The target is a cupin from an Oscillospiraceae bacterium. Its binding site centers on an aromatic-rich strand near the end of the chain, with several arginines close by.

Target sequence: MEICEFGGEGYMPLTAYGGWRVAIINACERLQEENLRRMERHLGTDEVFILLEGEAALYTGAQKKRFPMELGKLYCVKCGEWHCISMKPGAKAAVVENDDVGKANTEYLYFASEG

Starting 66-residue minibinder: GYEFIVALLEDNEPSPFPDENAINEYLDNEDFIKKLAEEFKEMDEDEDEKEVTVDGLNVILKRLKQ

Structures and outcomes here are all computed, with binding judged from predicted interfaces rather than measured.

The binder's first strand pairs with the backbone of target Y108 and Y110. Its two helices meet target Y110, R30, R37 and R38, and its third strand reaches target E107 and L109. Each trial makes two replacements in the best design so far, the incumbent, and they are carried forward only if predicted binding improves.

Trial 1. True or false: I5M with K62R would cost the binder some of its binding.

Result: True, predicted binding falls. In the first strand, M5 still touches target W82 but loses isoleucine's contact with E107. In the third, R62 preserves the salt bridge to target E107. The lost packing may matter, though neither replacement is tested alone.

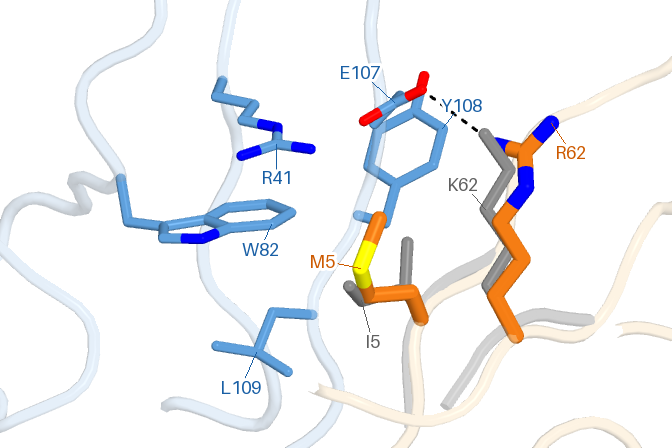
I5M and K62R near target W82 and E107, with old side chains gray, new ones orange and target residues blue. Here and below, any dashes link polar atoms that lie close in one sampled model; the description keeps to bonds found in a majority of the models.

Trial 2. Following F4I and V6K, how does the binder compare with the incumbent?

Result: It is predicted to bind far worse. I4 loses phenylalanine's packing and backbone hydrogen bond with target Y110. K6 gains a salt bridge to target E107, but gives up the backbone bond to Y108 and approaches the like-charged R41. Disrupted strand pairing probably outweighs the new charge pair.

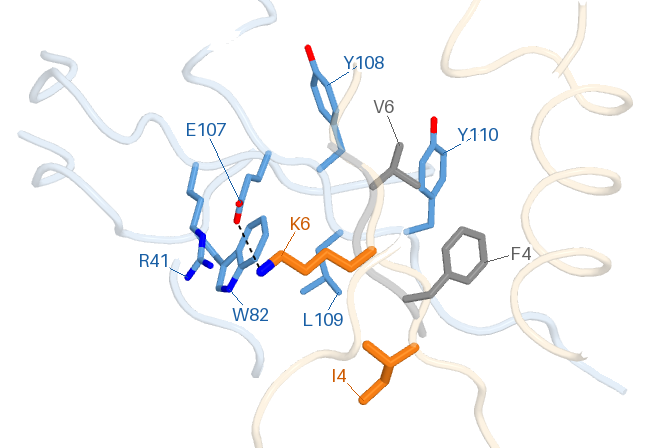
F4I and V6K beside target R41, E107, Y108 and Y110.

Trial 3. If L27E and D28E went into the binder, would the complex be more or less stable?

Result: Much less stable, by prediction. These first-helix replacements add salt bridges, E27 reaching target R38 and K103, and E28 reaching R30 as well as R38. However, leucine's packing against target R38 and Y108 disappears, suggesting that exposed charge pairs poorly replace a hydrophobic contact here.

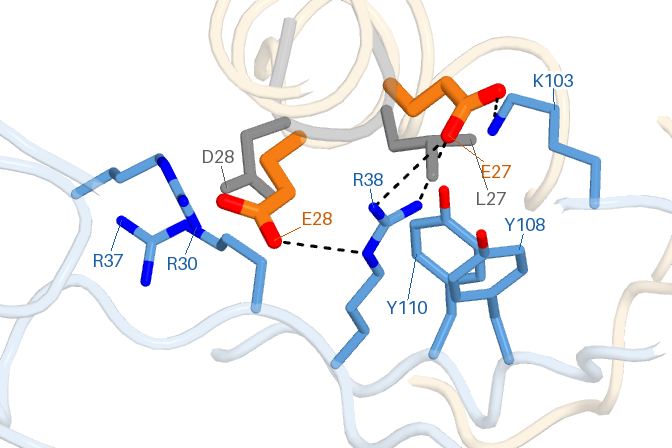
L27E and D28E among target R30, R38, K103 and Y108.

Trial 4. Would E20M and E30D hurt how this binder sticks to the target?

Result: No, little effect is predicted. M20 in the first helix still rests on target Y11, and D30 in the second keeps the salt bridge to target R37. Both appear to do their predecessors' jobs.

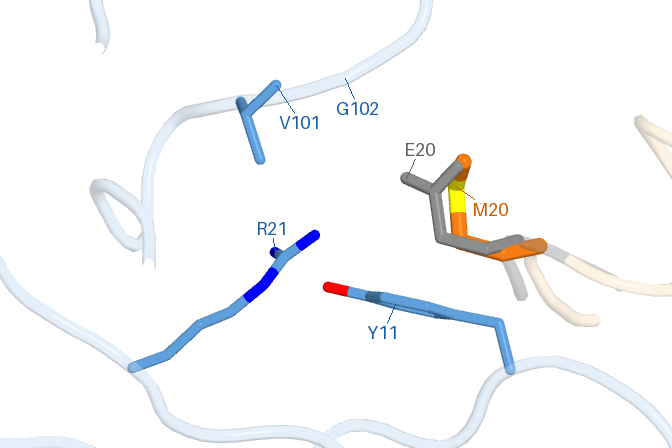
E20M beside target Y11 and R21.

Trial 5. Is the variant with E3W and I33Y worse at binding than the incumbent?

Result: Yes, it is computed to be worse. Both new rings find packing around target Y110 and F111, but two salt bridges vanish: binder E3 to target K64, and binder E30 to target R37. The added bulk apparently fails to compensate.

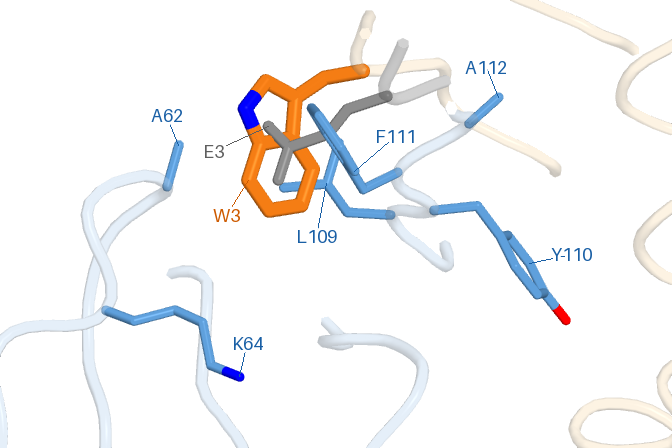
E3W near target K64, L109, Y110 and F111.

Trial 6. True or false: N21D with A37M would weaken binding.

Result: False; predicted binding is retained. In the first helix, D21 trades hydrogen bonds to the backbone of target E9 and Y11 for a salt bridge with R30. In the second, the longer M37 reaches target A112, S113 and E114. Gains and losses may cancel.

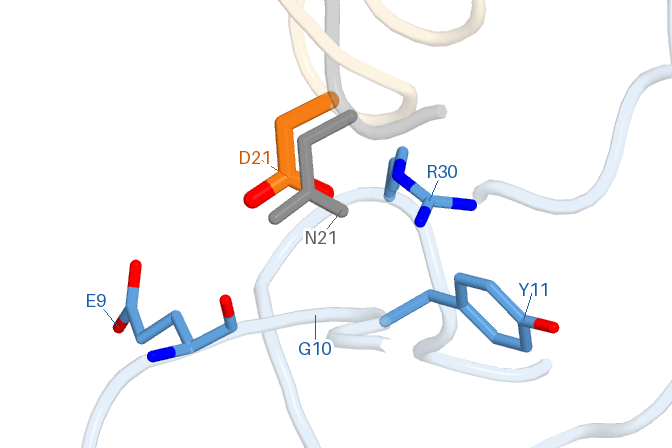
N21D near target E9, Y11 and R30.

Trial 7. After Y2R and F4E, how does binding compare with the incumbent's?

Result: It is predicted to be far worse. The variant cannot be placed reliably, so its contacts are unknown. Y2 only grazes the target in the incumbent, whereas F4 lies against target Y110; a charge at that aromatic contact is a plausible problem.

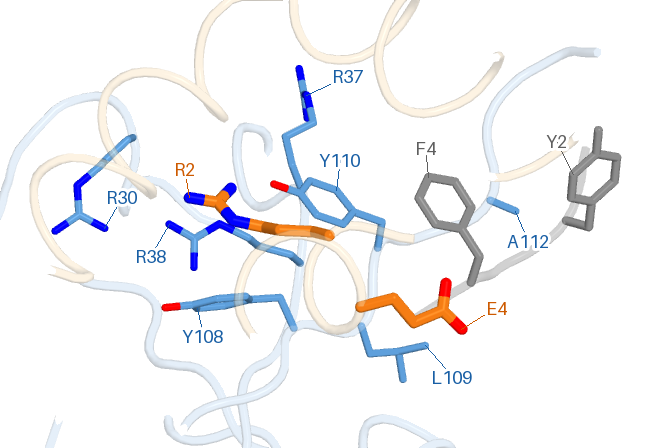
Y2R and F4E overlaid on the incumbent's pose, near target Y108, Y110 and A112.

Trial 8. If the binder carried I5F and E20I, would the complex be more or less stable?

Result: Less stable, as modelled. I20 retains the contact with target Y11. F5 leaves target W82 and E107 and bonds to the backbone of Y110, suggesting that the strand slips. Binder E3 also loses target K64 and F111, and binder E10 loses target A104.

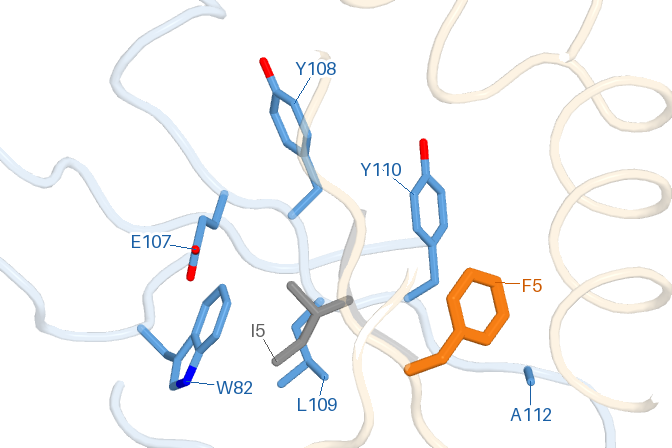
I5F with target W82, E107, Y110 and A112.

Trial 9. Would Y2F and N24P hurt the binder's hold?

Result: Yes, they are predicted to hurt badly. No trustworthy arrangement emerges. Y2F merely removes a peripheral hydroxyl, while proline cannot reproduce N24's hydrogen bond to target R38 and may distort the first helix. That makes N24P the likelier, but unproven, cause.

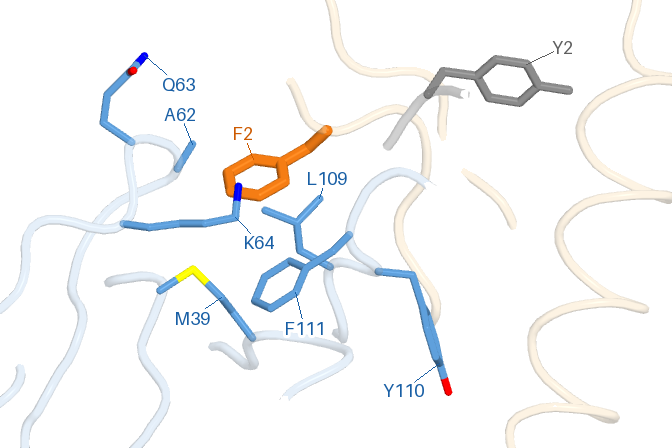
Y2F superimposed on the incumbent's pose, near target K64, L109 and F111.

Trial 10. Does the variant with N21S and I33M bind worse than the incumbent?

Result: Yes, predicted binding is weaker. S21 loses the hydrogen bonds to target E9 and Y11, perhaps because serine is too short. M33 keeps target Y110 but loses R37. Binder V6 and L27 also lose interactions with target Y110, which new packing elsewhere seemingly cannot offset.

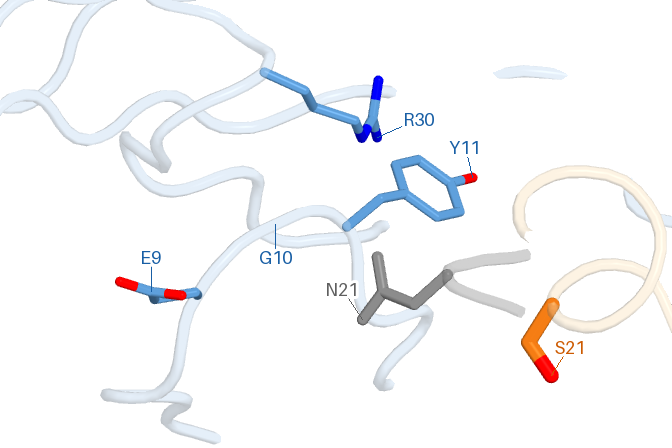
N21S beside target E9, G10 and Y11.

Trial 11. True or false: D28I with F32I would cost some binding.

Result: True, and the predicted loss is large. I28 lies against target R30 and R38 but cannot form aspartate's salt bridge, and I32 loses a faint contact with target Y110. Binder E3's salt bridge and N21's hydrogen bonds also go. An acid probably suits this arginine patch better.

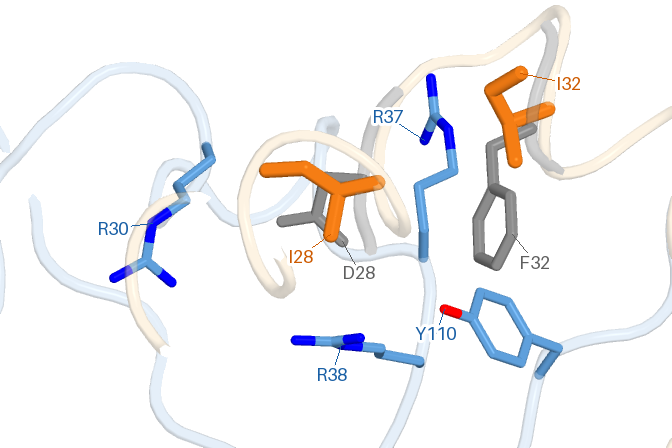
D28I and F32I near target R30, R38 and Y110.

Trial 12. Following L64F and Q66S, how does the binder measure up to the incumbent?

Result: It is expected to bind comparably. In the third strand, F64 keeps target L109 and adds A62 and W82, while S66 gives up a marginal contact with target Q63. The broader packing brings no evident net benefit.

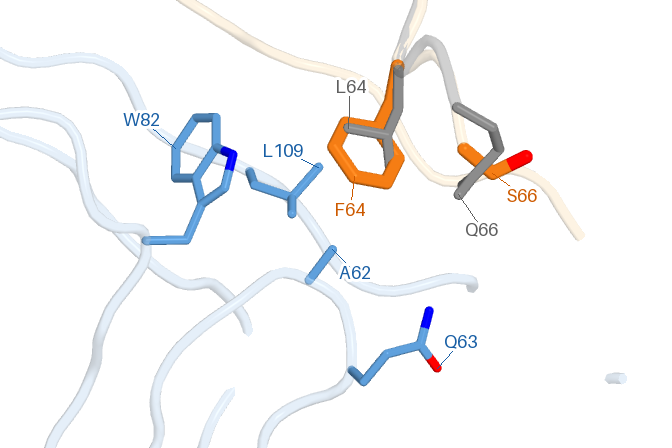
L64F and Q66S near target A62, Q63, W82 and L109.

Trial 13. If N12D and S15P went in, would the complex gain or lose stability?

Result: Its computed stability stays about the same. Both loop positions have little contact with the target before and none that persists afterward, which may explain the tolerance, although binder N21 loses its bond to target E9.

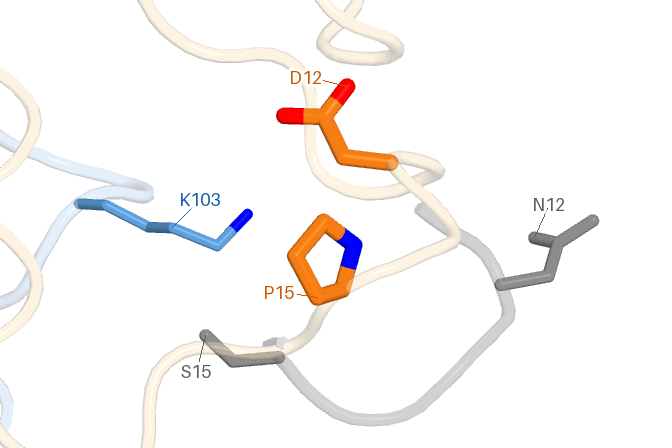
N12D and S15P near target K103, with the old binder laid onto the new pose.

Trial 14. Would E20G and N24I hurt how the binder sticks?

Result: Yes, severely, according to the prediction. The binder finds no dependable placement. Glycine removes the side chain resting on target Y11 and can loosen a helix, while isoleucine lacks the amide that bonds to target R38. Either could be responsible.

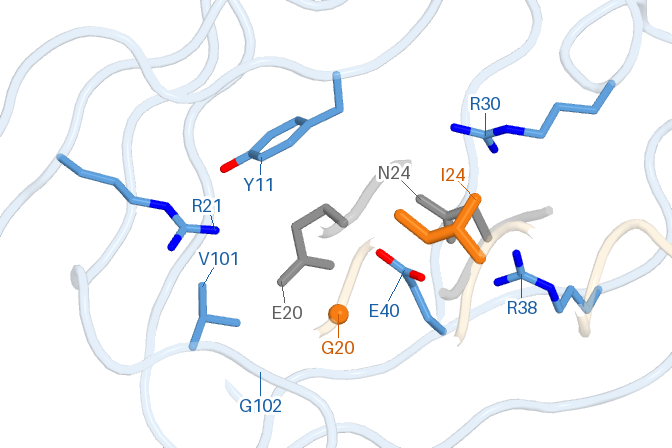
E20G and N24I overlaid on the incumbent's pose, near target Y11, R30 and R38.

Trial 15. Is the variant with Y2V and I23L worse at binding than the incumbent?

Result: No, it is predicted to be better. Both positions only brush the target before and after, and binder N24 gains a backbone hydrogen bond to target R38. The contacts explain little, though valine's preference for strands and leucine's for helices may help. Both replacements enter the incumbent.

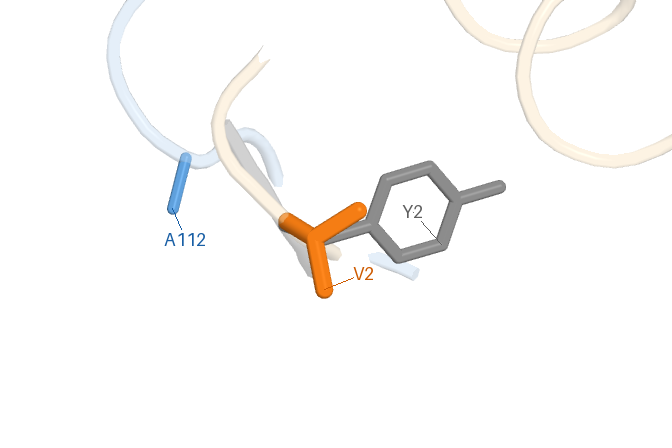
Y2V beside target A112.

Trial 16. True or false: L8V with L64F would reduce binding.

Result: False; predicted binding improves. Position 8 moves from target K103 to E107, while F64 stays on target L109. The first strand appears to slide by one residue: binder I5 replaces F4 as backbone partner of target Y110, binder V2 meets target F111 and E114, and binder G1 bonds to target G115. Binder E3 loses its salt bridge.

Longer strand pairing may explain the gain. L64F brought no net benefit in trial 12, but its background and companion differed, so L8V cannot take sole credit. Both replacements are kept.

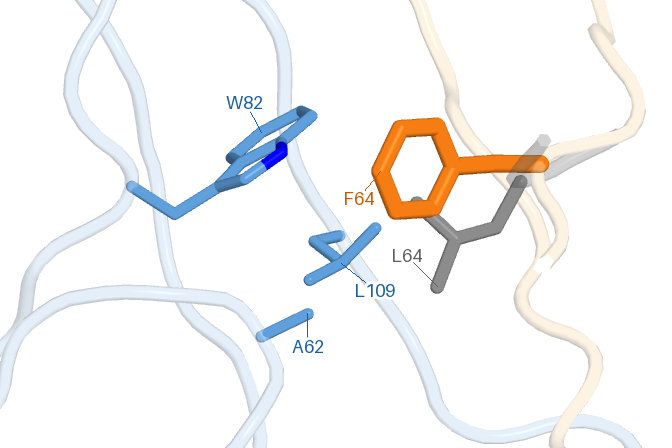
L64F with target A62, W82 and L109.

Trial 17. Following L27F and F40M, how does binding compare with the incumbent's?

Result: It is predicted to be worse. F27 keeps its contacts with target Y108 and Y110 but loses R38, and M40 in the second helix loses target A112. Binder G1 and V2 also lose their recently gained contacts, although others form. Side-chain shape seems to matter as well as hydrophobicity, and the incumbent stands.

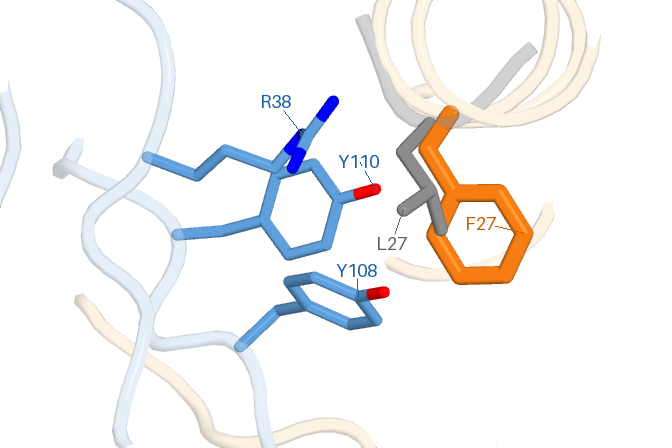
L27F beside target R38, Y108 and Y110.

The best design overall comes from trial 16 and carries Y2V, L8V, I23L and L64F.

Final sequence: GVEFIVAVLEDNEPSPFPDENALNEYLDNEDFIKKLAEEFKEMDEDEDEKEVTVDGLNVILKRFKQ

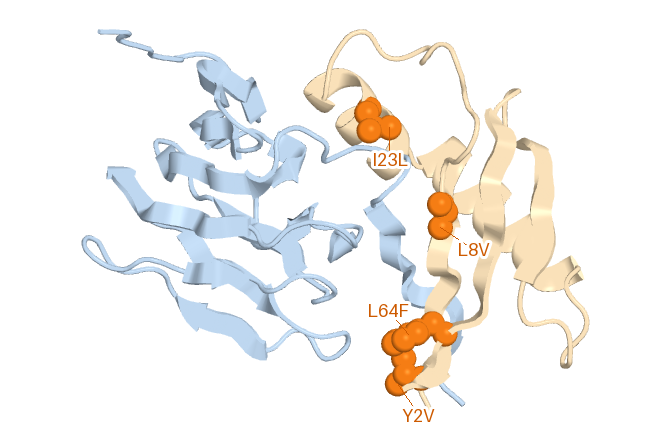
The final complex, with the target pale blue, the binder pale orange and side chains that differ from the start as orange spheres.

The predictions favor a binder strand paired along target Y108 to G115, with an aromatic F4 and branched hydrophobic residues at binder positions 2, 5, 6 and 8. In the helices, they favor leucine at 23 and 27, with L27 against target R38 and Y108, and nonpolar I33 and F40 against target Y110 and A112 respectively. The target's arginines appear best met by hydrogen bonding from binder N24 and by acids at 28 and 30. Binder position 64 accepts leucine or phenylalanine against target L109.

Since replacements came in pairs, individual warnings remain inferences. The predictions most strongly disfavor variants that put charge at binder positions 4, 6 or 27, remove the acid at 28, replace N24, or bring proline or glycine into the first helix.